Target, a DUF2187 domain-containing protein from Oenococcus (possibly one domain of it): MPLKPNELAEQNSRFRVGDVLLAEPYGGLQHPITGQVERIYEHSLLIEITDNQKDDQITVTEMNHRAVVPMDSVEIIKRGPKPKKTETDDDA

Starting design, a 65-residue minibinder: SRSERFLRVAAEKLGKAKSEKALKEAFVAALEAPGEEGFPGLLEKVQAALLRMLRKRLREIRAAQ

This is the structural model for those sequences.
């Protein structure tokens, strides 16, 4: 069963779903944004925008608070939850 | 040609939306396909074009109300 490209990229990535990122301006946005990773691709990330400057507010609302940003222009500012909890089981 | 395919599919999805909620969902859906296929440079072009389509559709929906 081959994995889809985004599933394979997620397995091999230094990012994880839930990471909070500071991202440089991208596309129609004029200022940096803060976003939380929803999906991980090979070279980019789908994020939910959680913070933005006022000058971008109309655009962010139009985009439904979603953007795809390049991995090369982001900084992780908070790590998301670990994807698995096999080591937290008592019966390991 | 991939950008043309993504934009054609996106225009169809955005064109079907009849409410602002449906339009926002269609925009996000239109972003996911090019993101999944791994084209960072193409994503920039596609996202800019999608934003223009989104703004046009939003104006049309609001004018119809």
């Amino acid at each position: 069963m081959p994995l889809k490209p985004n599933e394979l990229a997620e397995q091999n990535s230094r990012f994880r779903v839930g990471d909070v990122l500071l991202a440089e301006p991208y596309g129609g946005l004029q200022h940096p944004i803060t976003g939380q990773v929803e999906r991980i691709y090979e070279h980019s990330l789908l994020i939910e925008i959680t913070d933005n400057q006022k000058d971008d507010q109309i655009t962010v609302t139009e985009m439904n608070h979603r953007a795809v940003v390049p991995m090369d222009s982001v900084e992780i500012i908070k790590r998301g939850p670990k994807p698995k909890k096999t080591e937290t089981d008592d019966d390991a | 040609s991939r950008s043309e395919r993504f934009l054609r599919v996106a225009a169809e999805k955005l064109g079907k939306a009849k409410s602002e909620k449906a339009l926002k969902e269609a925009f996000v859906a239109a972003l996911e396909a090019p993101g999944e296929e791994g084209f960072p440079g193409l994503l920039e072009k596609v996202q800019a074009a999608l934003l223009r389509m989104l703004r046009k559709r939003l104006r049309e929906i609001r004018a119809a109300q």

The site spans a target helix carrying Thr59, Glu62 and Met63, strands carrying Arg39, Arg66 and Val68, and loops carrying Tyr26, Tyr41 and Asn64. The binder meets it mainly with helices 2 and 3. Every structure and outcome here is computed, and nothing is measured. Each variant is made from the running best, initially the starting design, and compared with it.

If the binder is given L54R, it is predicted to bind the target worse. Leu54, on helix 3, rests against target Glu62. Arginine could in principle pair with that carboxylate, but the variant has no reliable placement on the target, so nonpolar packing may matter more here than charge.

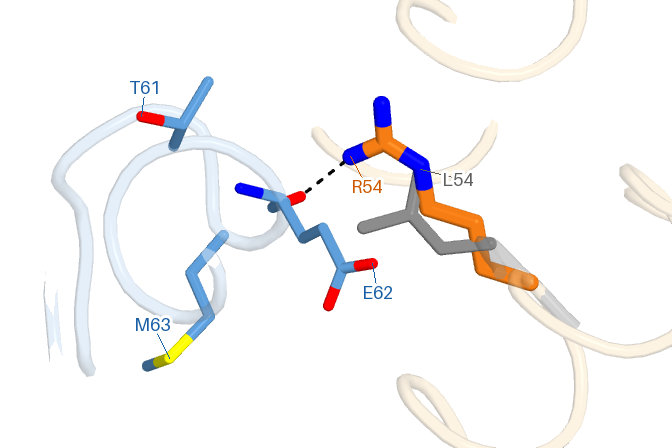
L54R near target Thr61, Glu62 and Met63, with the old side chain gray, the new one orange and target residues blue. The close-ups each come from a single predicted structure, whose polar contacts are dashed; the text counts only contacts that most of the models share.

In predicted binding, Q47K makes the binder far inferior to the running best. Gln47, on helix 3, lies against target Tyr26 and hydrogen-bonds to the backbone of target Val68. With lysine, the docking becomes uncertain. A charged amine is probably a poor substitute for a neutral amide fitted against the target's backbone.

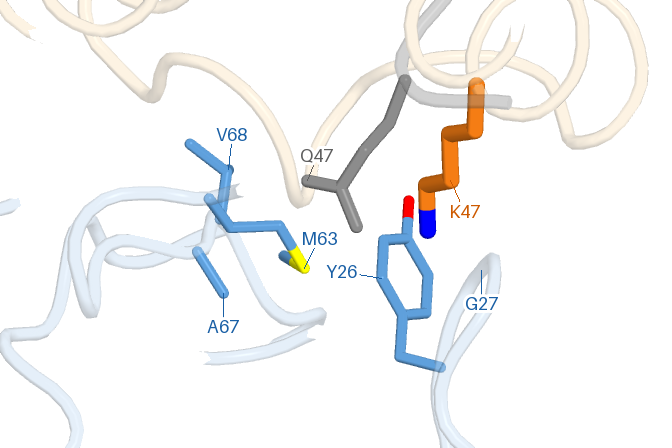
Q47K, laid onto the earlier pose, with target Tyr26, Gly27, Met63, Ala67 and Val68.

Predicted affinity following V28E turns out lower. Val28, on helix 2, touches target Asn64 and Arg66. Despite the neighboring positive charge, glutamate yields no dependable complex, which suggests that a compact nonpolar group suits this spot better.

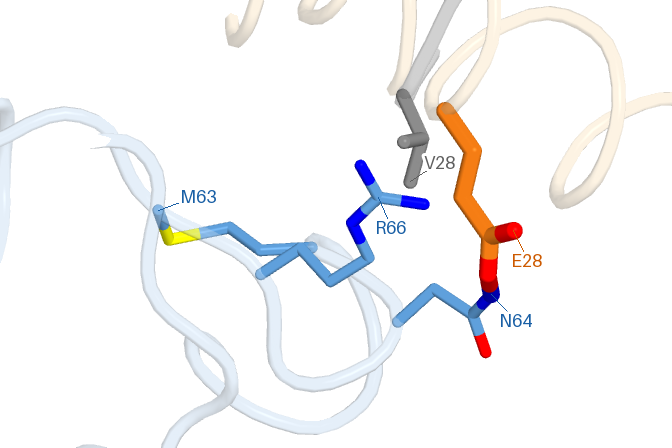
V28E beside target Met63, Asn64 and Arg66.

For L51A, modelled binding moves sharply downward. Leu51, on helix 3, sits against target Thr59, and the alanine variant finds no settled position. Trimming the side chain to a methyl group likely leaves a gap against the target's helix.

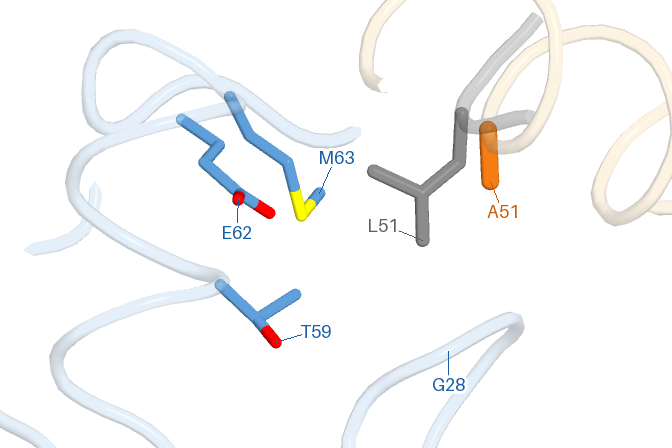
L51A, laid onto the earlier pose, with target Gly28, Thr59, Glu62 and Met63.

The F27R variant is predicted to bind far less tightly than the running best. Phe27, on helix 2, makes a hydrophobic contact with target Met63. Arginine leaves the binding mode unresolved, plausibly because a charged group is costly to bury against methionine.

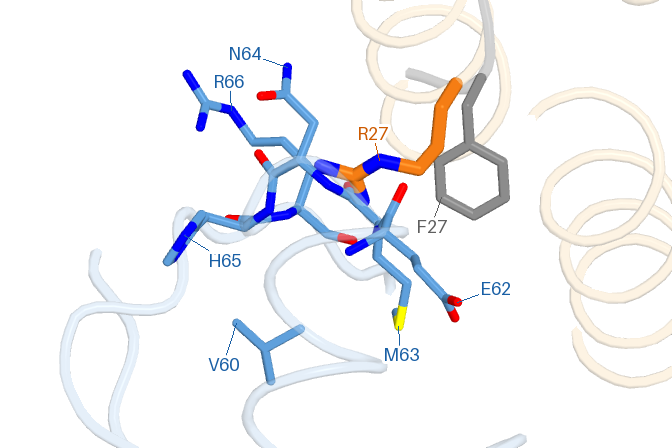
F27R, laid onto the earlier pose, with target Val60 and Glu62 through Arg66.

Were the binder to take on Q47L, the expected result would be a large loss of binding. Leucine is close to glutamine in size, but its side chain cannot hydrogen-bond to target Val68, and no convincing complex emerges. Together with the lysine result, this points to a need for the amide itself.

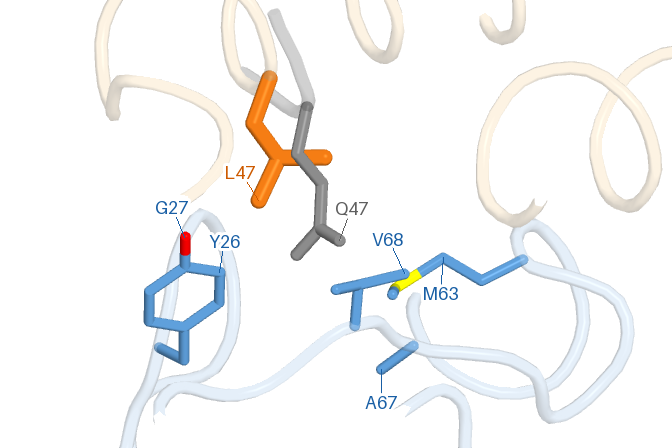
Q47L, laid onto the earlier pose, with target Tyr26, Gly27, Met63, Ala67 and Val68.

Given L43M, the binder is expected to bind about as well as before. Leu43, on helix 3, contacts target Val68, whereas methionine only grazes target Tyr26 and His43. Binder Leu31 gains packing on target Leu46 and Arg66 and a backbone hydrogen bond to target Tyr41, while binder Glu36 leaves that tyrosine. These shifts may offset one another, and the starting design remains the running best.

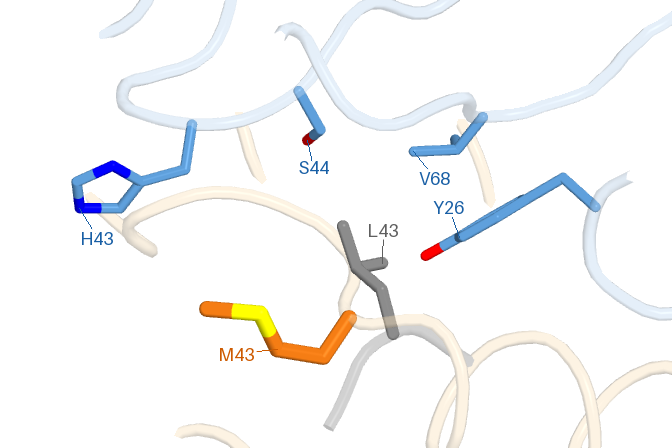
L43M with target Tyr26, His43, Ser44 and Val68.

In modelled binding, R55Y leaves the binder far weaker than the running best. Arg55, on helix 3, hydrogen-bonds to target Thr59 and forms a salt bridge with target Glu62. Tyrosine cannot supply the charge, and the variant's placement is doubtful. The ion pair and hydrogen bond probably anchor this end of the helix.

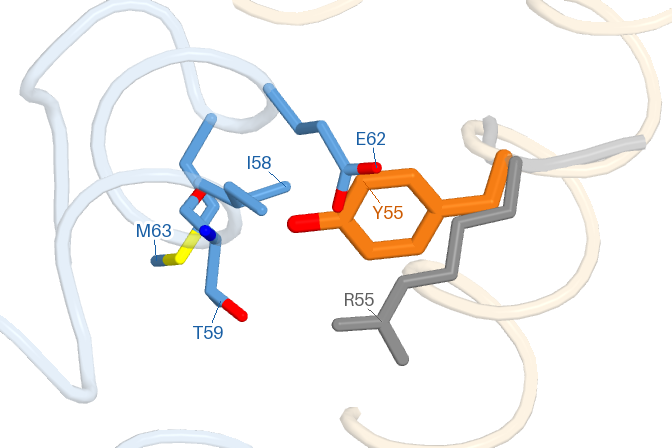
R55Y, laid onto the earlier pose, with target Ile58, Thr59, Glu62 and Met63.

Computed affinity after A48K comes out higher. Ala48, on helix 3, has no consistent contact, while the longer lysine reaches target Gly27, where the lack of a side chain leaves the loop backbone accessible. Binder Leu31 also gains the contacts seen with L43M. Since those brought no net benefit there, the lysine itself is the likelier cause. A48K is carried forward.

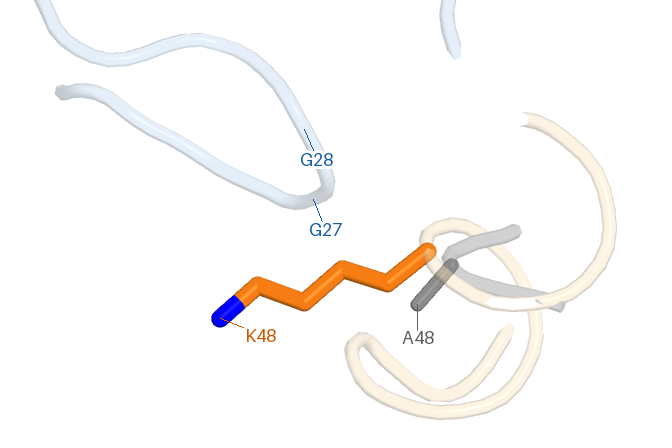
A48K beside target Gly27 and Gly28.

With P34M, predicted binding moves strongly upward. Pro34, on helix 2, makes no lasting contact, but methionine settles against target Val68. The backbone hydrogen bond to target Tyr41 also passes from binder Leu31 to Glu32. Added hydrophobic burial is a plausible cause, and removing proline may also let the backbone adjust. A48K/P34M becomes the running best.

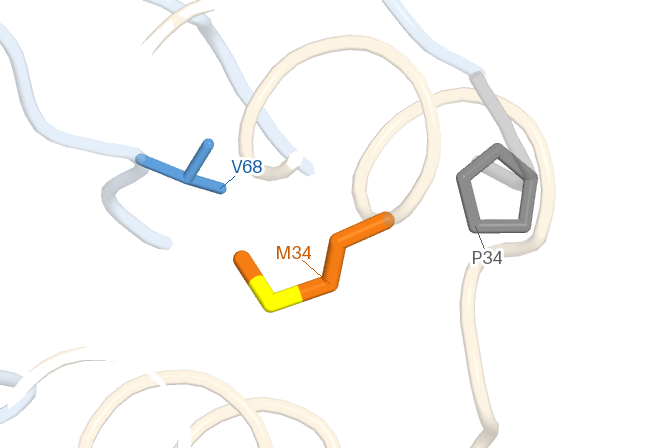
P34M and target Val68, with the old binder laid onto the new pose.

The E36L variant is modelled to bind about as tightly as the running best. Glutamate and leucine at this helix 2 position both lean on target Tyr41, and binder Glu32 picks up a contact with target Leu46. A more hydrophobic neighbor for the tyrosine seems to add little, and the mutation is not kept.

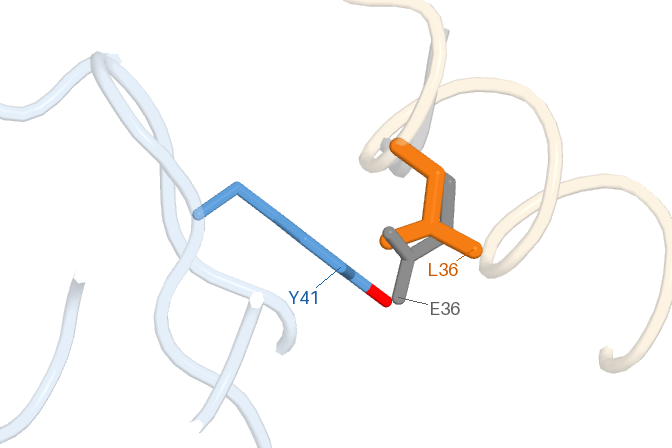
E36L against target Tyr41.

Were the binder to take on K48E, the predicted result would be a loss of binding. Glutamate still touches target Gly27, but binder Glu44 loses its packing and hydrogen bond to that glycine. Binder Leu31 also leaves target Ala67, although Leu43 gains contact with target Val68. Reaching the loop is apparently not enough. A second negative charge one turn from Glu44 may disturb that residue's hold on the target.

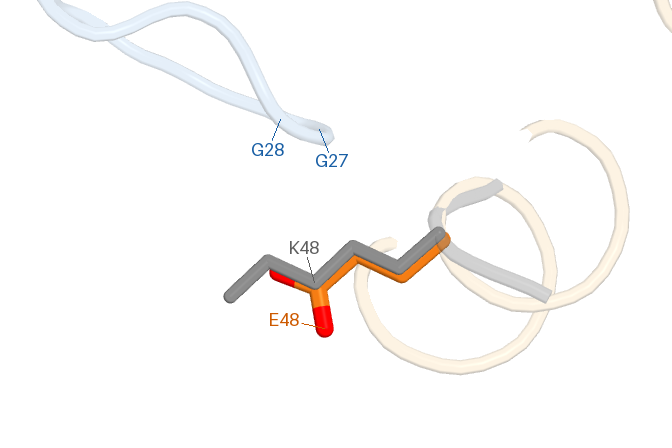
K48E beside target Gly27 and Gly28.

If the binder receives M34V, it is predicted to bind worse. Valine, like the original proline, makes no stable contact, so methionine's packing on target Val68 is lost. Binder Leu43 gains target Val68 and Pro70, but Gln47 slips off target Gly27, and Leu51 off target Gly28 and Met63. Position 34 appears to need reach as well as hydrophobicity.

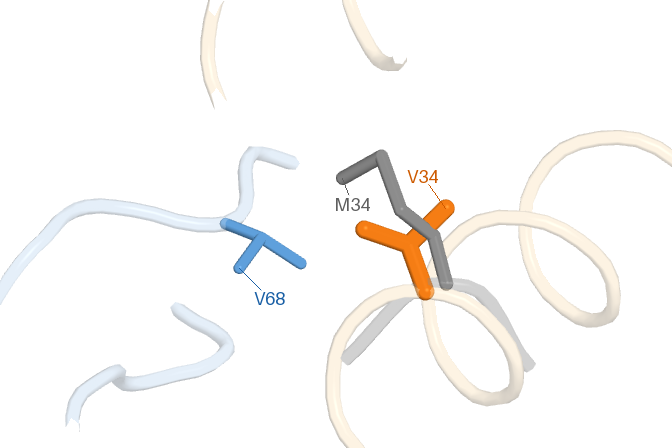
M34V near target Val68.

In computed binding, E36A puts the binder on par with the running best. Even alanine maintains the contact with target Tyr41, and nothing else shifts. With glutamate, leucine and alanine faring alike, neither charge nor size seems important here. Glu36 stays.

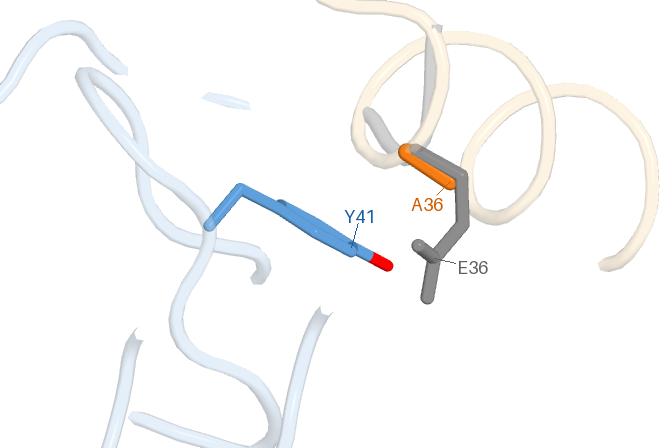
E36A against target Tyr41.

Predicted affinity following E32N is essentially unchanged. Glu32, on helix 2, packs against target Arg39, forms a salt bridge with it and makes a backbone hydrogen bond to target Tyr41. Asparagine keeps the packing and hydrogen-bonds to both residues. Neutral polar contacts can apparently stand in for this ion pair, but with no gain, Glu32 is retained.

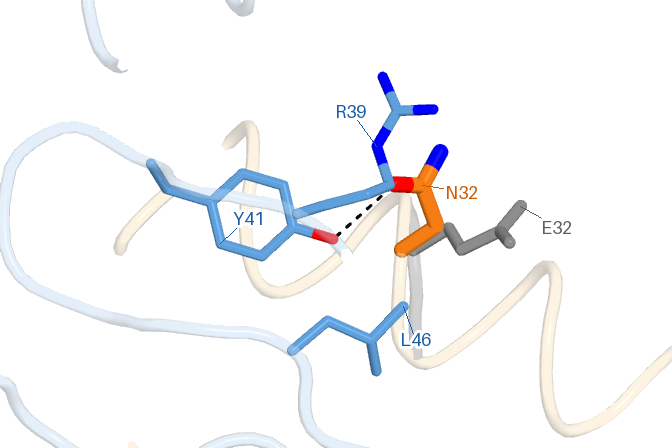
E32N with target Arg39, Tyr41 and Leu46.

For F27Y, modelled binding shows no clear movement. Tyrosine rests on target Met63 as phenylalanine does. Binder Leu43 gains target Val68, while binder Leu31, Glu44 and Leu51 lose packing on target Ala67, Gly27 and Met63, respectively. The hydroxyl seems tolerated as long as the ring remains, and the running best stands.

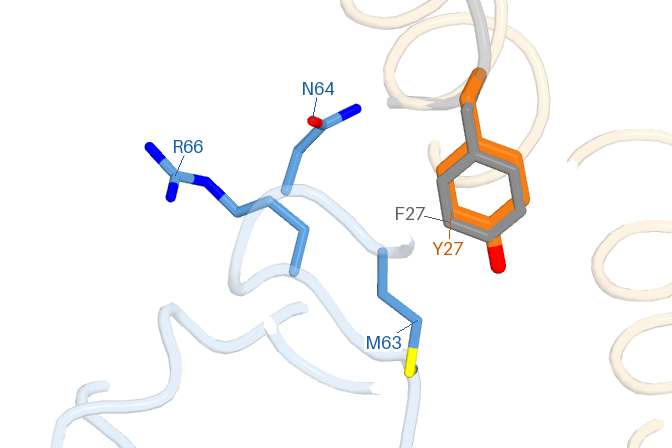
F27Y with target Met63, Asn64 and Arg66.

The F27I variant is expected to bind about as tightly as the running best. Isoleucine also covers target Met63. Binder Lys24 gains a backbone hydrogen bond to target Asn64, and Gln47 adds a hydrogen bond to the target's Gly27 backbone and packing on Met63. In exchange, binder Leu31 loses target Leu46 and Ala67, and Leu51 loses target Gly28. Position 27 seems to need nonpolar bulk, aromatic or otherwise. Phe27 is kept.

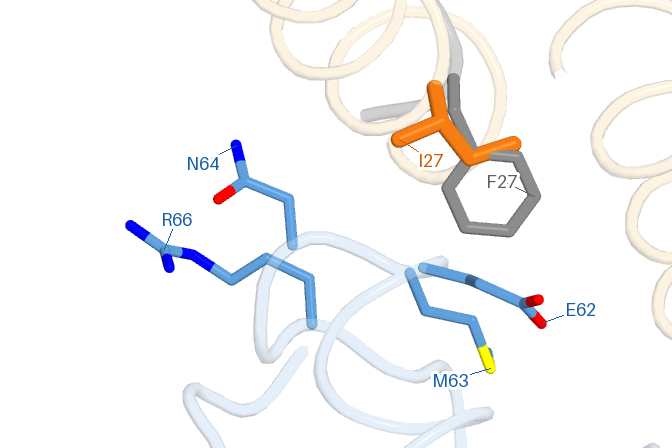
F27I with target Glu62, Met63, Asn64 and Arg66.

The best design overall is A48K/P34M, with a confidently modelled interface and far better predicted binding than the start: SRSERFLRVAAEKLGKAKSEKALKEAFVAALEAMGEEGFPGLLEKVQKALLRMLRKRLREIRAAQ

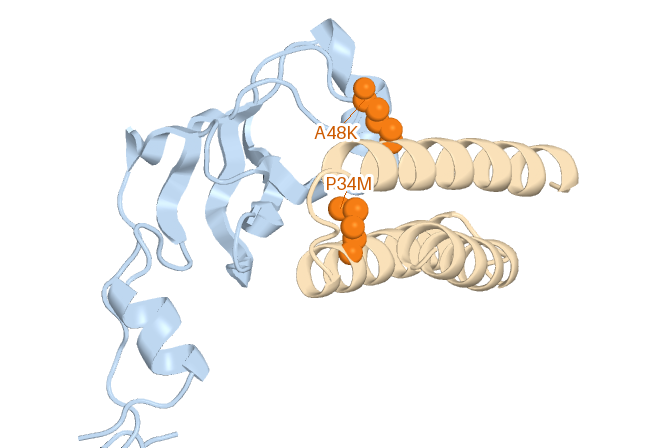
The final complex, with the target pale blue, the binder pale orange and the side chains at positions 34 and 48 as orange spheres.

Against this target, the predictions favor nonpolar packing secured by a few specific polar contacts. On binder helix 2, they favor a bulky, largely nonpolar residue at 27 over target Met63, valine at 28 beside target Asn64 and Arg66, and a long hydrophobic side chain at 34 that reaches target Val68. Binder Leu31 lies across target Leu46 and Arg66 through Val68, though no variant tests it.

On helix 3, they favor glutamine at 47 for the target's Val68 backbone, lysine at 48 alongside Glu44 for the target's Gly27 loop, leucines at 51 and 54 against the target's helix, and arginine at 55 for target Thr59 and Glu62. There is more freedom at binder position 36, while 32 accepts asparagine and 43 methionine.

The predictions argue against replacing Gln47 or Arg55, shortening the side chains at 34 or 51, and placing an acid at 48. They also disfavor arginine at 27 or 54 and glutamate at 28, where a nonpolar contact is traded for a charge, even when an opposite charge on the target lies close by.